Fitting a nanobody to a bacteriocin immunity protein

How does a binder grip a surface where greasy side chains sit among amides and charges of both signs? Covering the nonpolar parts is usually favorable, but polar groups covered along with them give up water and may need new partners. That is the problem posed by a mostly helical site on our target, a bacteriocin immunity protein from Bacillota.

The target sequence: MEKDKEQLFYDALCEIADHVGDSLEKPISLSLLCLTHGISNDQKGKLFIGFNQVLNNNSYDDLVLEQFIEKAHKIAPQTTEFDKKVFVAFIKAFSINLIPELYPFSQTL

The starting nanobody: QLQLVESGGGLVQAGGSMRLSCAASRNIYRLDVGWHRQAPGKQRELVAKIVGRFIYYADSVKGRFTISRDNTKNTVYLQMNSLKVEDTAVYYCAAYSFSLKKWYWGQGTQVTVSS

Predicted starting complex, target first:
């Protein structure tokens, strides 16, 4: 029952995501991206803090993707296995769901 | 249209405490809401913010400042403890609407920490 209901929830989320056009190229749901790539809810919260630190400690003109990658590797070591396209999708998803300050930078990627 | 009004600023001695309030003209439940500050001759910097259940603090205030939200009063608070002279600044309340993709700013309130 519980596992069957959990599978229905996951299937429903994926069906809705497909209809709204959620993809690596146009990521919409940060939480679904976390689920599909093994990022825990605790790690998501730590990435929120860490990415805000990168933004708050650097001027916009000095931002480079490697700063965010380095931060992510420390918080969630499994991100060392991400290719660039997956990591960029995470940055874009964070920018439209939790970190609006990240949005201008995400558009350069 | 969202309006933000800060209050609670003033003069305080180093080591003291102060609470800032930000009253919003409408519901702020689904907004990114936070506090920024600007000291004379310095760039405006993010101090703390709440986005849903997520809270961020700048390293310079972590452990000393606490942000909180009362959705029934459409109000965000910044409790500032163990104040230092370097906390002297104009403090601005800011909110971002993800649906409108728009920032809203208050007029600011002065906080002065004397030694």
């Amino acid at each position: 029952m519980e596992k069957d209901k959990e599978q229905l929830f996951y299937d429903a989320l994926c069906e809705i995501a497909d209809h709204v056009g959620d993809s690596l190229e146009k990521p919409i749901s940060l939480s679904l991206l976390c689920l599909t790539h093994g990022i825990s809810n605790d790690q998501k919260g730590k990435l929120f803090i860490g990415f805000n630190q990168v933004l708050n400690n650097n001027s916009y003109d000095d931002l480079v993707l490697e700063q965010f990658i380095e931060k992510a590797h420390k918080i969630a070591p499994q991100t060392t296995e991400f290719d660039k396209k997956v990591f960029v999708a995470f940055i874009k998803a964070f920018s439209i769901n939790l970190i609006p300050e990240l949005y201008p930078f995400s558009q350069t990627l | 249209q969202l309006q933000l009004v800060e209050s609670g600023g003033g003069l305080v001695q180093a080591g003291g405490s102060m609470r800032l309030s930000c009253a919003a003209s409408r519901n702020i439940y689904r907004l990114d809401v936070g506090w920024h500050r600007q000291a004379p001759g310095k760039q405006r910097e993010l101090v703390a913010k709440i986005v849903g259940r997520f809270i961020y603090y700048a390293d310079s205030v972590k452990g000393r400042f606490t942000i909180s939200r009362d959705n029934t009063k459409n109000t965000v608070y910044l409790q500032m403890n163990s104040l230092k002279v370097e906390d002297t600044a104009v403090y601005y309340c800011a909110a971002y609407s993800f649906s409108l993709k728009k920032w809203y700013w208050g007029q600011g309130t002065q906080v002065t920490v004397s030694s």

Numbering runs sequentially along each chain, without an antibody scheme. All structures here are computed, so every effect on binding is a prediction rather than a measurement.

The nanobody's CDR2 loop lies against a target helix bearing Lys44, Phe48, Ile49 and Asn52, while CDR3 meets the target stretch from Ile96 to Glu101. Each variant adds swaps to the baseline, the best design so far.

Is K49Y, F54L, Y56T and W103H a set of swaps that raises predicted affinity?

Prediction: No, it reduces affinity sharply, and no reliable bound arrangement emerges. The binder gives up Lys49, which forms a salt bridge with target Glu101, along with the rings at 54 and 56 that lie against target Phe48. Any of these losses could matter.

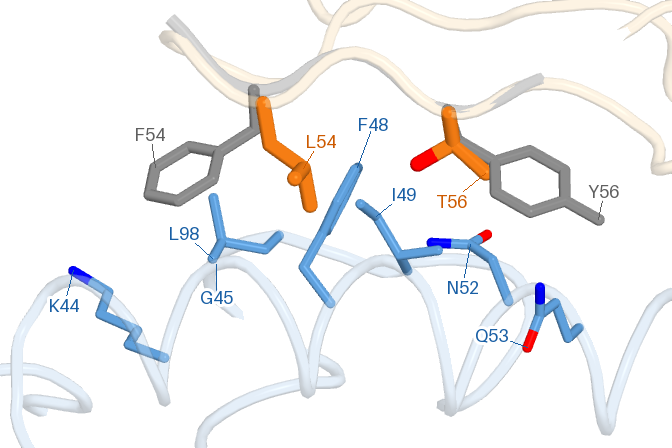
Y56T and F54L near target Gly45, Phe48 and Ile49, with old side chains gray, new ones orange and target residues blue. Here and below, any dashes link polar atoms that lie close in one sampled model; a bond that most other predictions lack is treated as absent in the text.

Does D32S with F54Y improve or worsen modeled binding?

Prediction: It improves it, and this variant becomes the baseline. Binder Ser32 still touches target Pro100 but no longer puts a negative charge near Glu101. Binder Tyr54 keeps the ring's contacts with target Gly45, Phe48 and Leu98 and adds a hydrogen bond to Lys44. Less repulsion, the new bond or both may explain the gain.

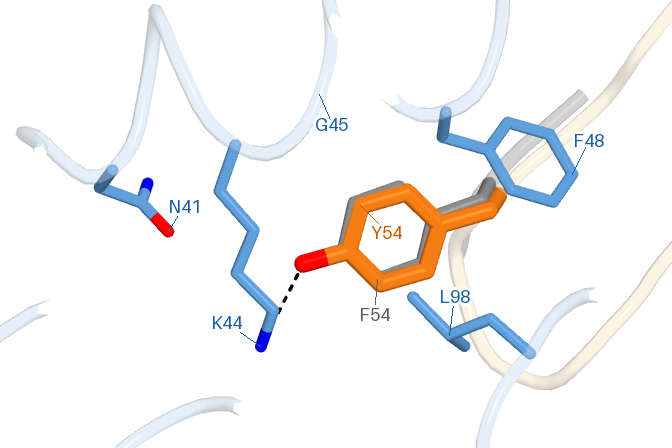
F54Y beside target Lys44, Gly45, Phe48 and Leu98.

Is the Y54N, Y56L, F98W variant expected to bind more tightly than the baseline?

Prediction: No, binding is far weaker, and the nanobody's placement is uncertain. Two binder rings covering the target's Phe48 helix become smaller side chains, while the ring against target Ile96 through Leu98 grows. Lost coverage and crowding are both plausible causes.

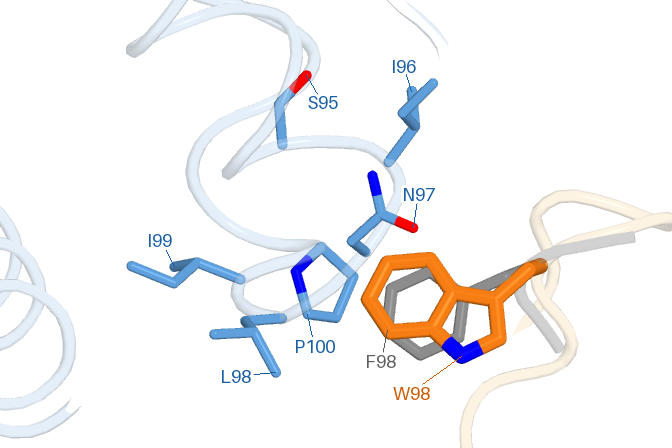
F98W beside target Ile96, Asn97, Leu98 and Pro100.

Does the K49Y, I55Y, Y56N, Y96V variant bind less well than the baseline in the model?

Prediction: Yes, much less well. With no dependable complex to inspect, only the old contacts offer clues. The swaps remove the binder's positive partner for target Glu101, its broad Tyr56 contact along the helix, and a ring resting on target Pro100.

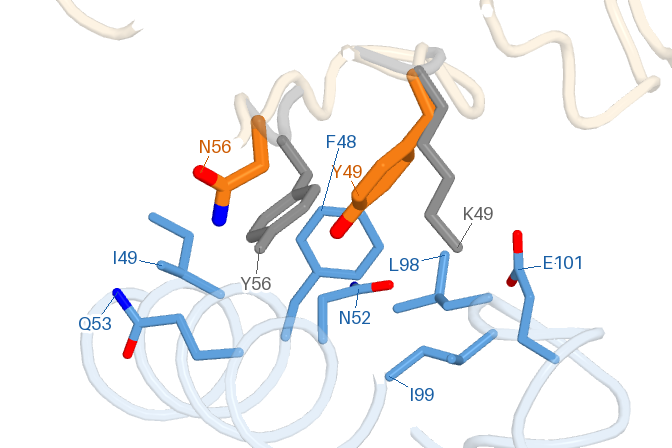
K49Y and Y56N near target Phe48, Asn52 and Glu101.

Do R53Q and F98Y bring a computed gain in affinity?

Prediction: No, they reduce it. Binder Gln53 loses the arginine's hydrogen bond to target Asn41. Binder Tyr98 keeps the phenylalanine's contacts and adds hydrogen bonds to the backbone of target Asn97 and Leu98. Extra bonds need not pay off, perhaps because a hydroxyl must shed water to make them, though either swap could be responsible.

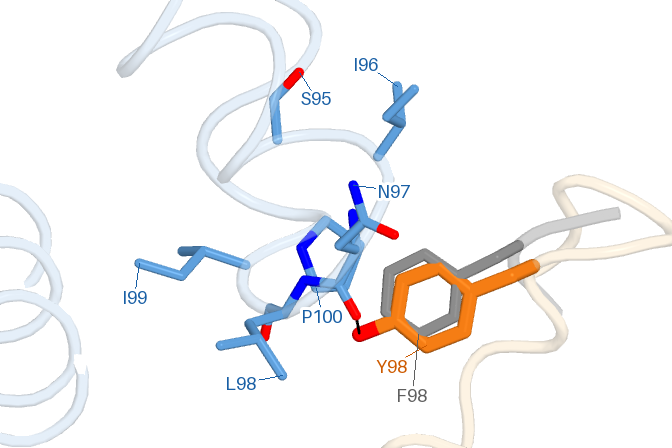
F98Y alongside target Ile96, Asn97, Leu98 and Pro100.

Should we expect R53E, Y56F, S97D and K101E to improve or worsen binding?

Prediction: Neither; the set looks neutral, so the baseline stays. Binder Phe56 covers the same target residues as the tyrosine without its hydrogen bond to Asn56, suggesting that the ring matters more than the hydroxyl. Binder Glu53 and Glu101 lose their predecessors' contacts with target Asn41 and Tyr103, respectively, and the new Asp97 makes no lasting contact.

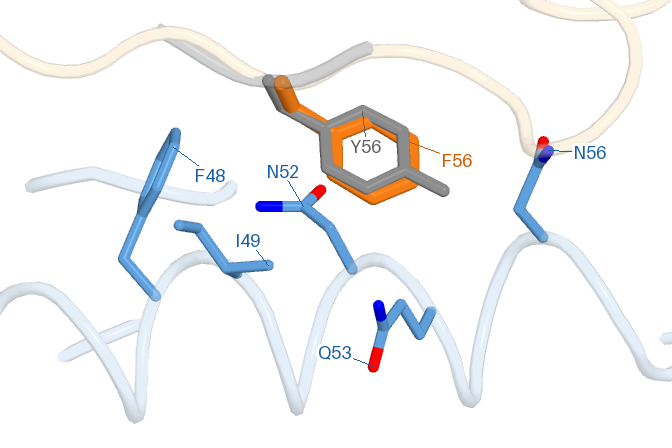
Y56F beside target Phe48, Ile49, Asn52, Gln53 and Asn56.

Does the Y54F, A58Y, F98L variant bind more tightly in the model?

Prediction: No, it binds far more weakly. Binder Phe54 still touches target Lys44 but cannot hydrogen bond to it. Binder Leu98 reaches target Ile96 and Tyr103 but leaves Asn97, Leu98 and Pro100. A new contact between binder Tyr58 and target Asn56 apparently does not compensate.

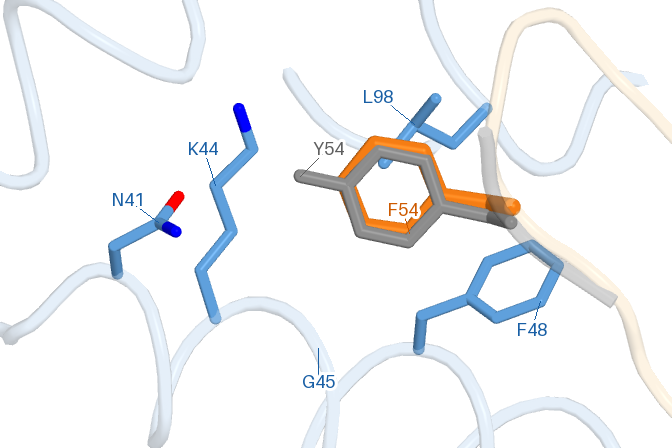
Y54F near target Lys44, Gly45, Phe48 and Leu98.

Is the R53T, F98K variant predicted to bind less well than the baseline?

Prediction: Yes, by a wide margin. Binder Lys98 only grazes target Ile96, where phenylalanine also meets Asn97, Leu98 and Pro100. A flexible, charged chain is probably a poor substitute for a flat ring here. Binder Thr53 also drops the hydrogen bond to target Asn41.

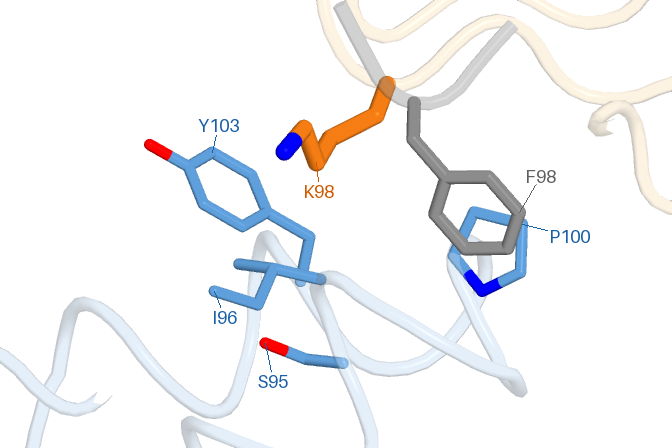
F98K with target Ile96, Pro100 and Tyr103.

Do Y54R, Y56L, A58R and F98Y increase modeled affinity?

Prediction: No, affinity falls steeply, and the complex has no trustworthy geometry. The binder again loses both rings over target Phe48. Its new Arg54 could also bring positive charge near target Lys44, although that is an inference from where the tyrosine sits.

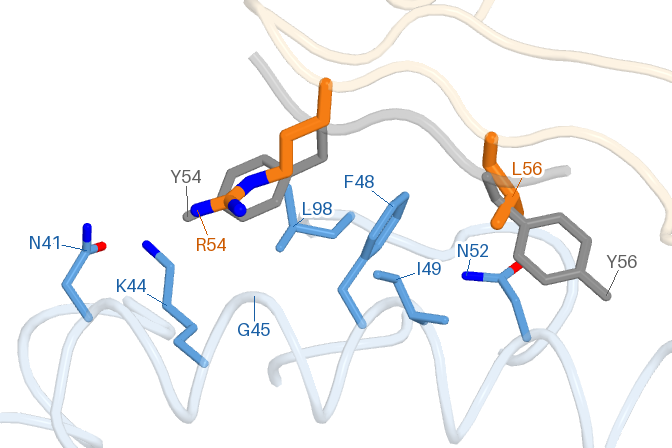
Y54R and Y56L near target Lys44, Phe48 and Ile49.

Does combining S32D, Y54L, Y56N and W103R help or hurt predicted binding?

Prediction: It hurts greatly, leaving the binding mode unresolved. Binder Asp32 restores the acid that sits near target Glu101 in the starting design. The other swaps strip aromatic surface from target Phe48 and Pro100, so repulsion and poorer packing may both contribute.

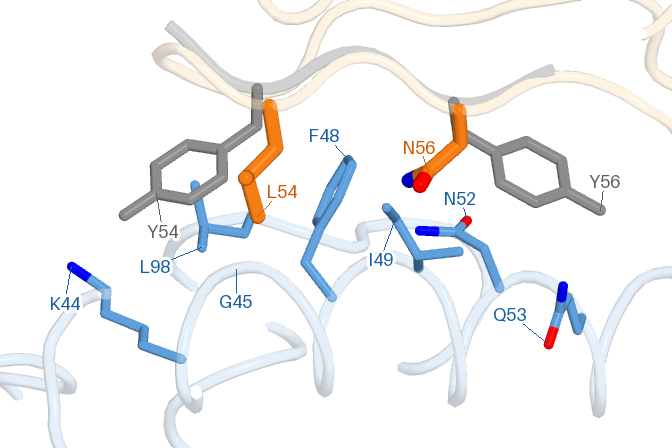
Y54L and Y56N beside target Gly45, Phe48, Ile49 and Asn52.

Is tighter binding expected from the R30H, G52L, I55T variant?

Prediction: No, binding is weaker. Binder His30 gains a hydrogen bond to the backbone of target Asn97, and binder Leu52 meets target Leu98. Binder position 55 remains at the fringe, while Lys49 slips off target Phe48. These contacts do not clearly explain the decline.

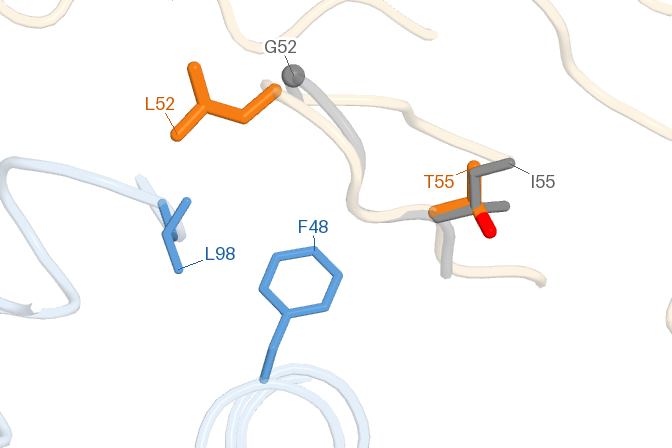
I55T and G52L with target Phe48 and Leu98.

Does the S32L, Y56Q, F98N variant bind less well than the baseline when modeled?

Prediction: Yes, far less well, with no convincing placement on the target. Amides replace the binder rings that cover target Phe48 and Ile49 on one side and Ile96 and Pro100 on the other, probably a poor match for those nonpolar groups. Binder Leu32 also adds bulk where a small serine fits.

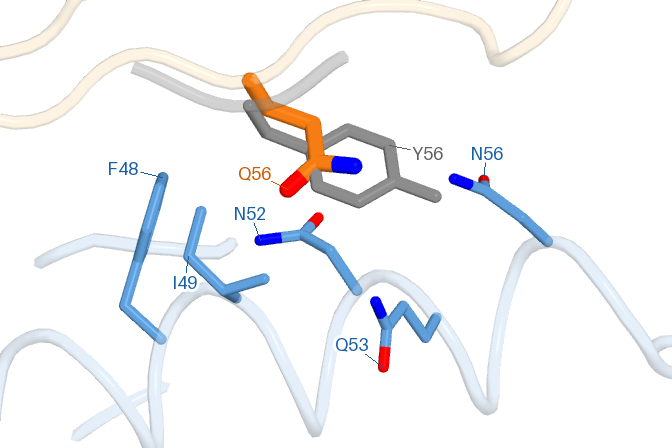
Y56Q near target Phe48, Ile49, Asn52 and Gln53.

Do A58Y, Y96L and W103R add up to a predicted affinity gain?

Prediction: No, they cause a large loss. Binder Arg103 forms a salt bridge with target Glu101 but lacks the tryptophan's packing against Pro100. Binder Leu96 still touches that proline, Tyr58 reaches target Asn56, and Lys49 loses target Phe48. An added charge pair seemingly cannot make up for the missing aromatic surface.

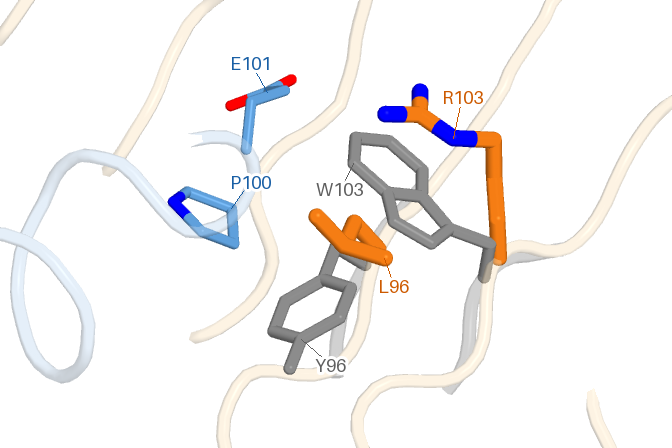
W103R and Y96L beside target Pro100 and Glu101.

Do V51H, A58H, Y96F and F98L improve or worsen computed binding?

Prediction: They worsen it. Binder His51 trades contact with target Phe48 for hydrogen bonds to the backbone of Asn97 and Leu98, while binder His58 only brushes target Asn56. Binder Phe96 spreads across target Pro100, Glu101 and Pro104, but binder positions 98 and 103 both lose Pro100. The lost nonpolar packing may outweigh the additions.

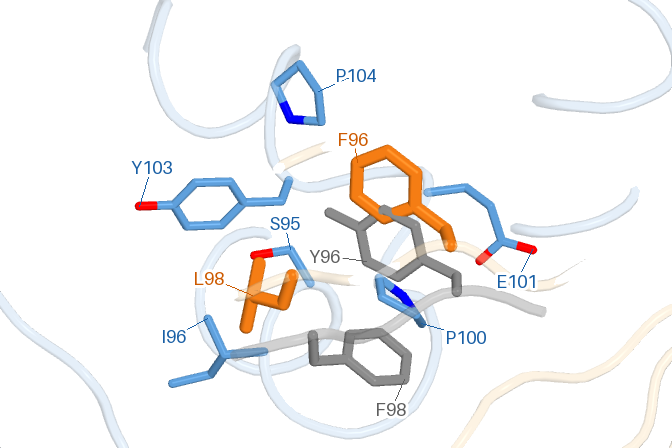
F98L and Y96F near target Ile96, Pro100, Tyr103 and Pro104.

Is the V51F, R53T, Y56L variant predicted to hold the target more tightly?

Prediction: No, its hold is much weaker. Binder Leu56 keeps target Phe48 and Asn52 but misses Ile49, Gln53 and Asn56, suggesting that greasiness alone is not enough. Binder Phe51, despite its size, loses target Phe48. The binder's links from position 53 to target Asn41 and from Ser32 to target Pro100 also disappear.

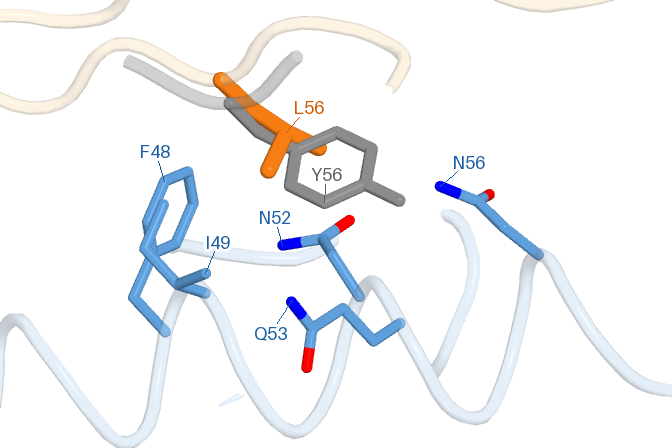
Y56L alongside target Phe48, Ile49, Asn52, Gln53 and Asn56.

Is the K49E, R53N, Y96F, F98Y variant expected to bind less well than the baseline?

Prediction: Yes, much less well, and its position on the target is unclear. Binder Glu49 puts an acid where lysine pairs with target Glu101, potentially turning attraction into repulsion. That is a natural suspect, but the other three swaps also alter contacting residues.

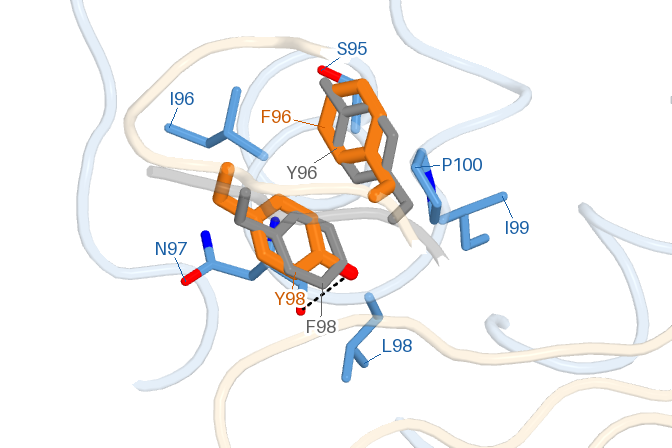
F98Y and Y96F near target Ile96, Asn97, Leu98 and Pro100.

Do I28V, V51I, G52R and Y56F raise predicted affinity?

Prediction: Yes, affinity improves, and all four swaps enter the baseline. Binder Ile51 keeps target Phe48 and Leu98, and its extra carbon may fill the space better. Binder Phe56 preserves the ring's broad coverage. Binder Arg52 just skims target Asn97, Val28 has no persistent contact, and Lys49 leaves target Phe48. No single swap can claim the credit.

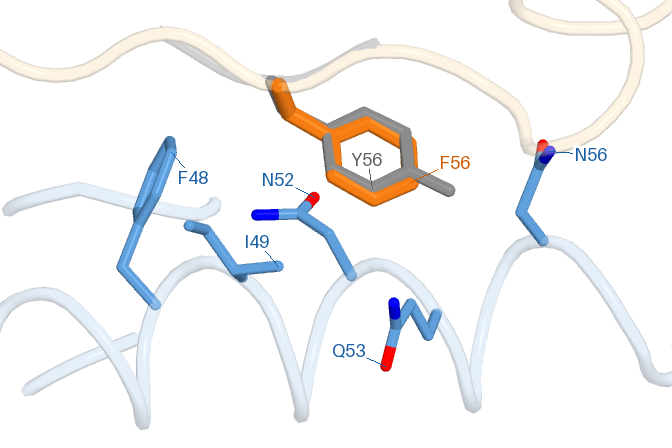
Y56F with target Phe48, Ile49, Asn52, Gln53 and Asn56.

Does adding L31D, R53E and S97D improve or worsen modeled binding?

Prediction: It improves it, and these swaps are kept. None of the new acids touches the target steadily, and the hydrogen bond to target Asn41 is lost, so direct contacts do not explain the gain. Replacing binder Arg53 may ease repulsion from target Lys44, but binder Arg52 now approaches that lysine. R53E and S97D also appear in the earlier neutral variant, so any benefit may depend on their company.

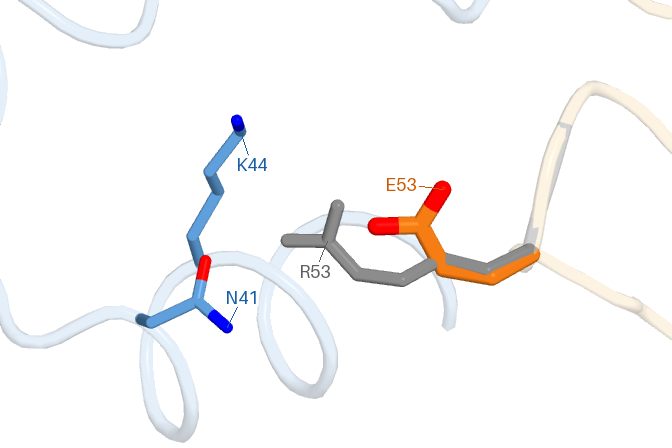
R53E near target Asn41 and Lys44.

This last variant is the best overall, and it is predicted to bind far better than the starting nanobody. It carries I28V, L31D, D32S, V51I, G52R, R53E, F54Y, Y56F and S97D.

The final sequence: QLQLVESGGGLVQAGGSMRLSCAASRNVYRDSVGWHRQAPGKQRELVAKIIREYIFYADSVKGRFTISRDNTKNTVYLQMNSLKVEDTAVYYCAAYDFSLKKWYWGQGTQVTVSS

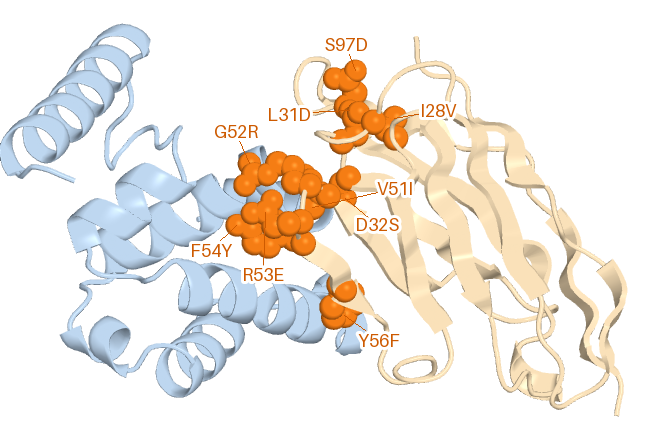
The whole final complex, with the target pale blue, the binder pale orange and side chains that differ from the start as orange spheres.

What does this target want? The predictions favor aromatic coverage of two patches. Around target Phe48 and Leu98, they favor tyrosine at binder position 54, where it can also hydrogen bond to target Lys44, phenylalanine or tyrosine at 56, and a branched nonpolar side chain at 51. Around target Pro100, they favor keeping binder Tyr96, Phe98 and Trp103. Near target Glu101, the preferred arrangement is binder Lys49 for the salt bridge and a small, neutral Ser32. Binder position 53 can do without its arginine and accepts glutamate.

The predictions disfavor nonaromatic side chains at binder positions 54 and 56, and every variant that replaces Lys49, Tyr96, Phe98 or Trp103 fares worse. Because swaps always come in groups, these are patterns rather than isolated effects. Across them, the favored designs keep their rings on the target and avoid trading that packing for an extra hydrogen bond or salt bridge.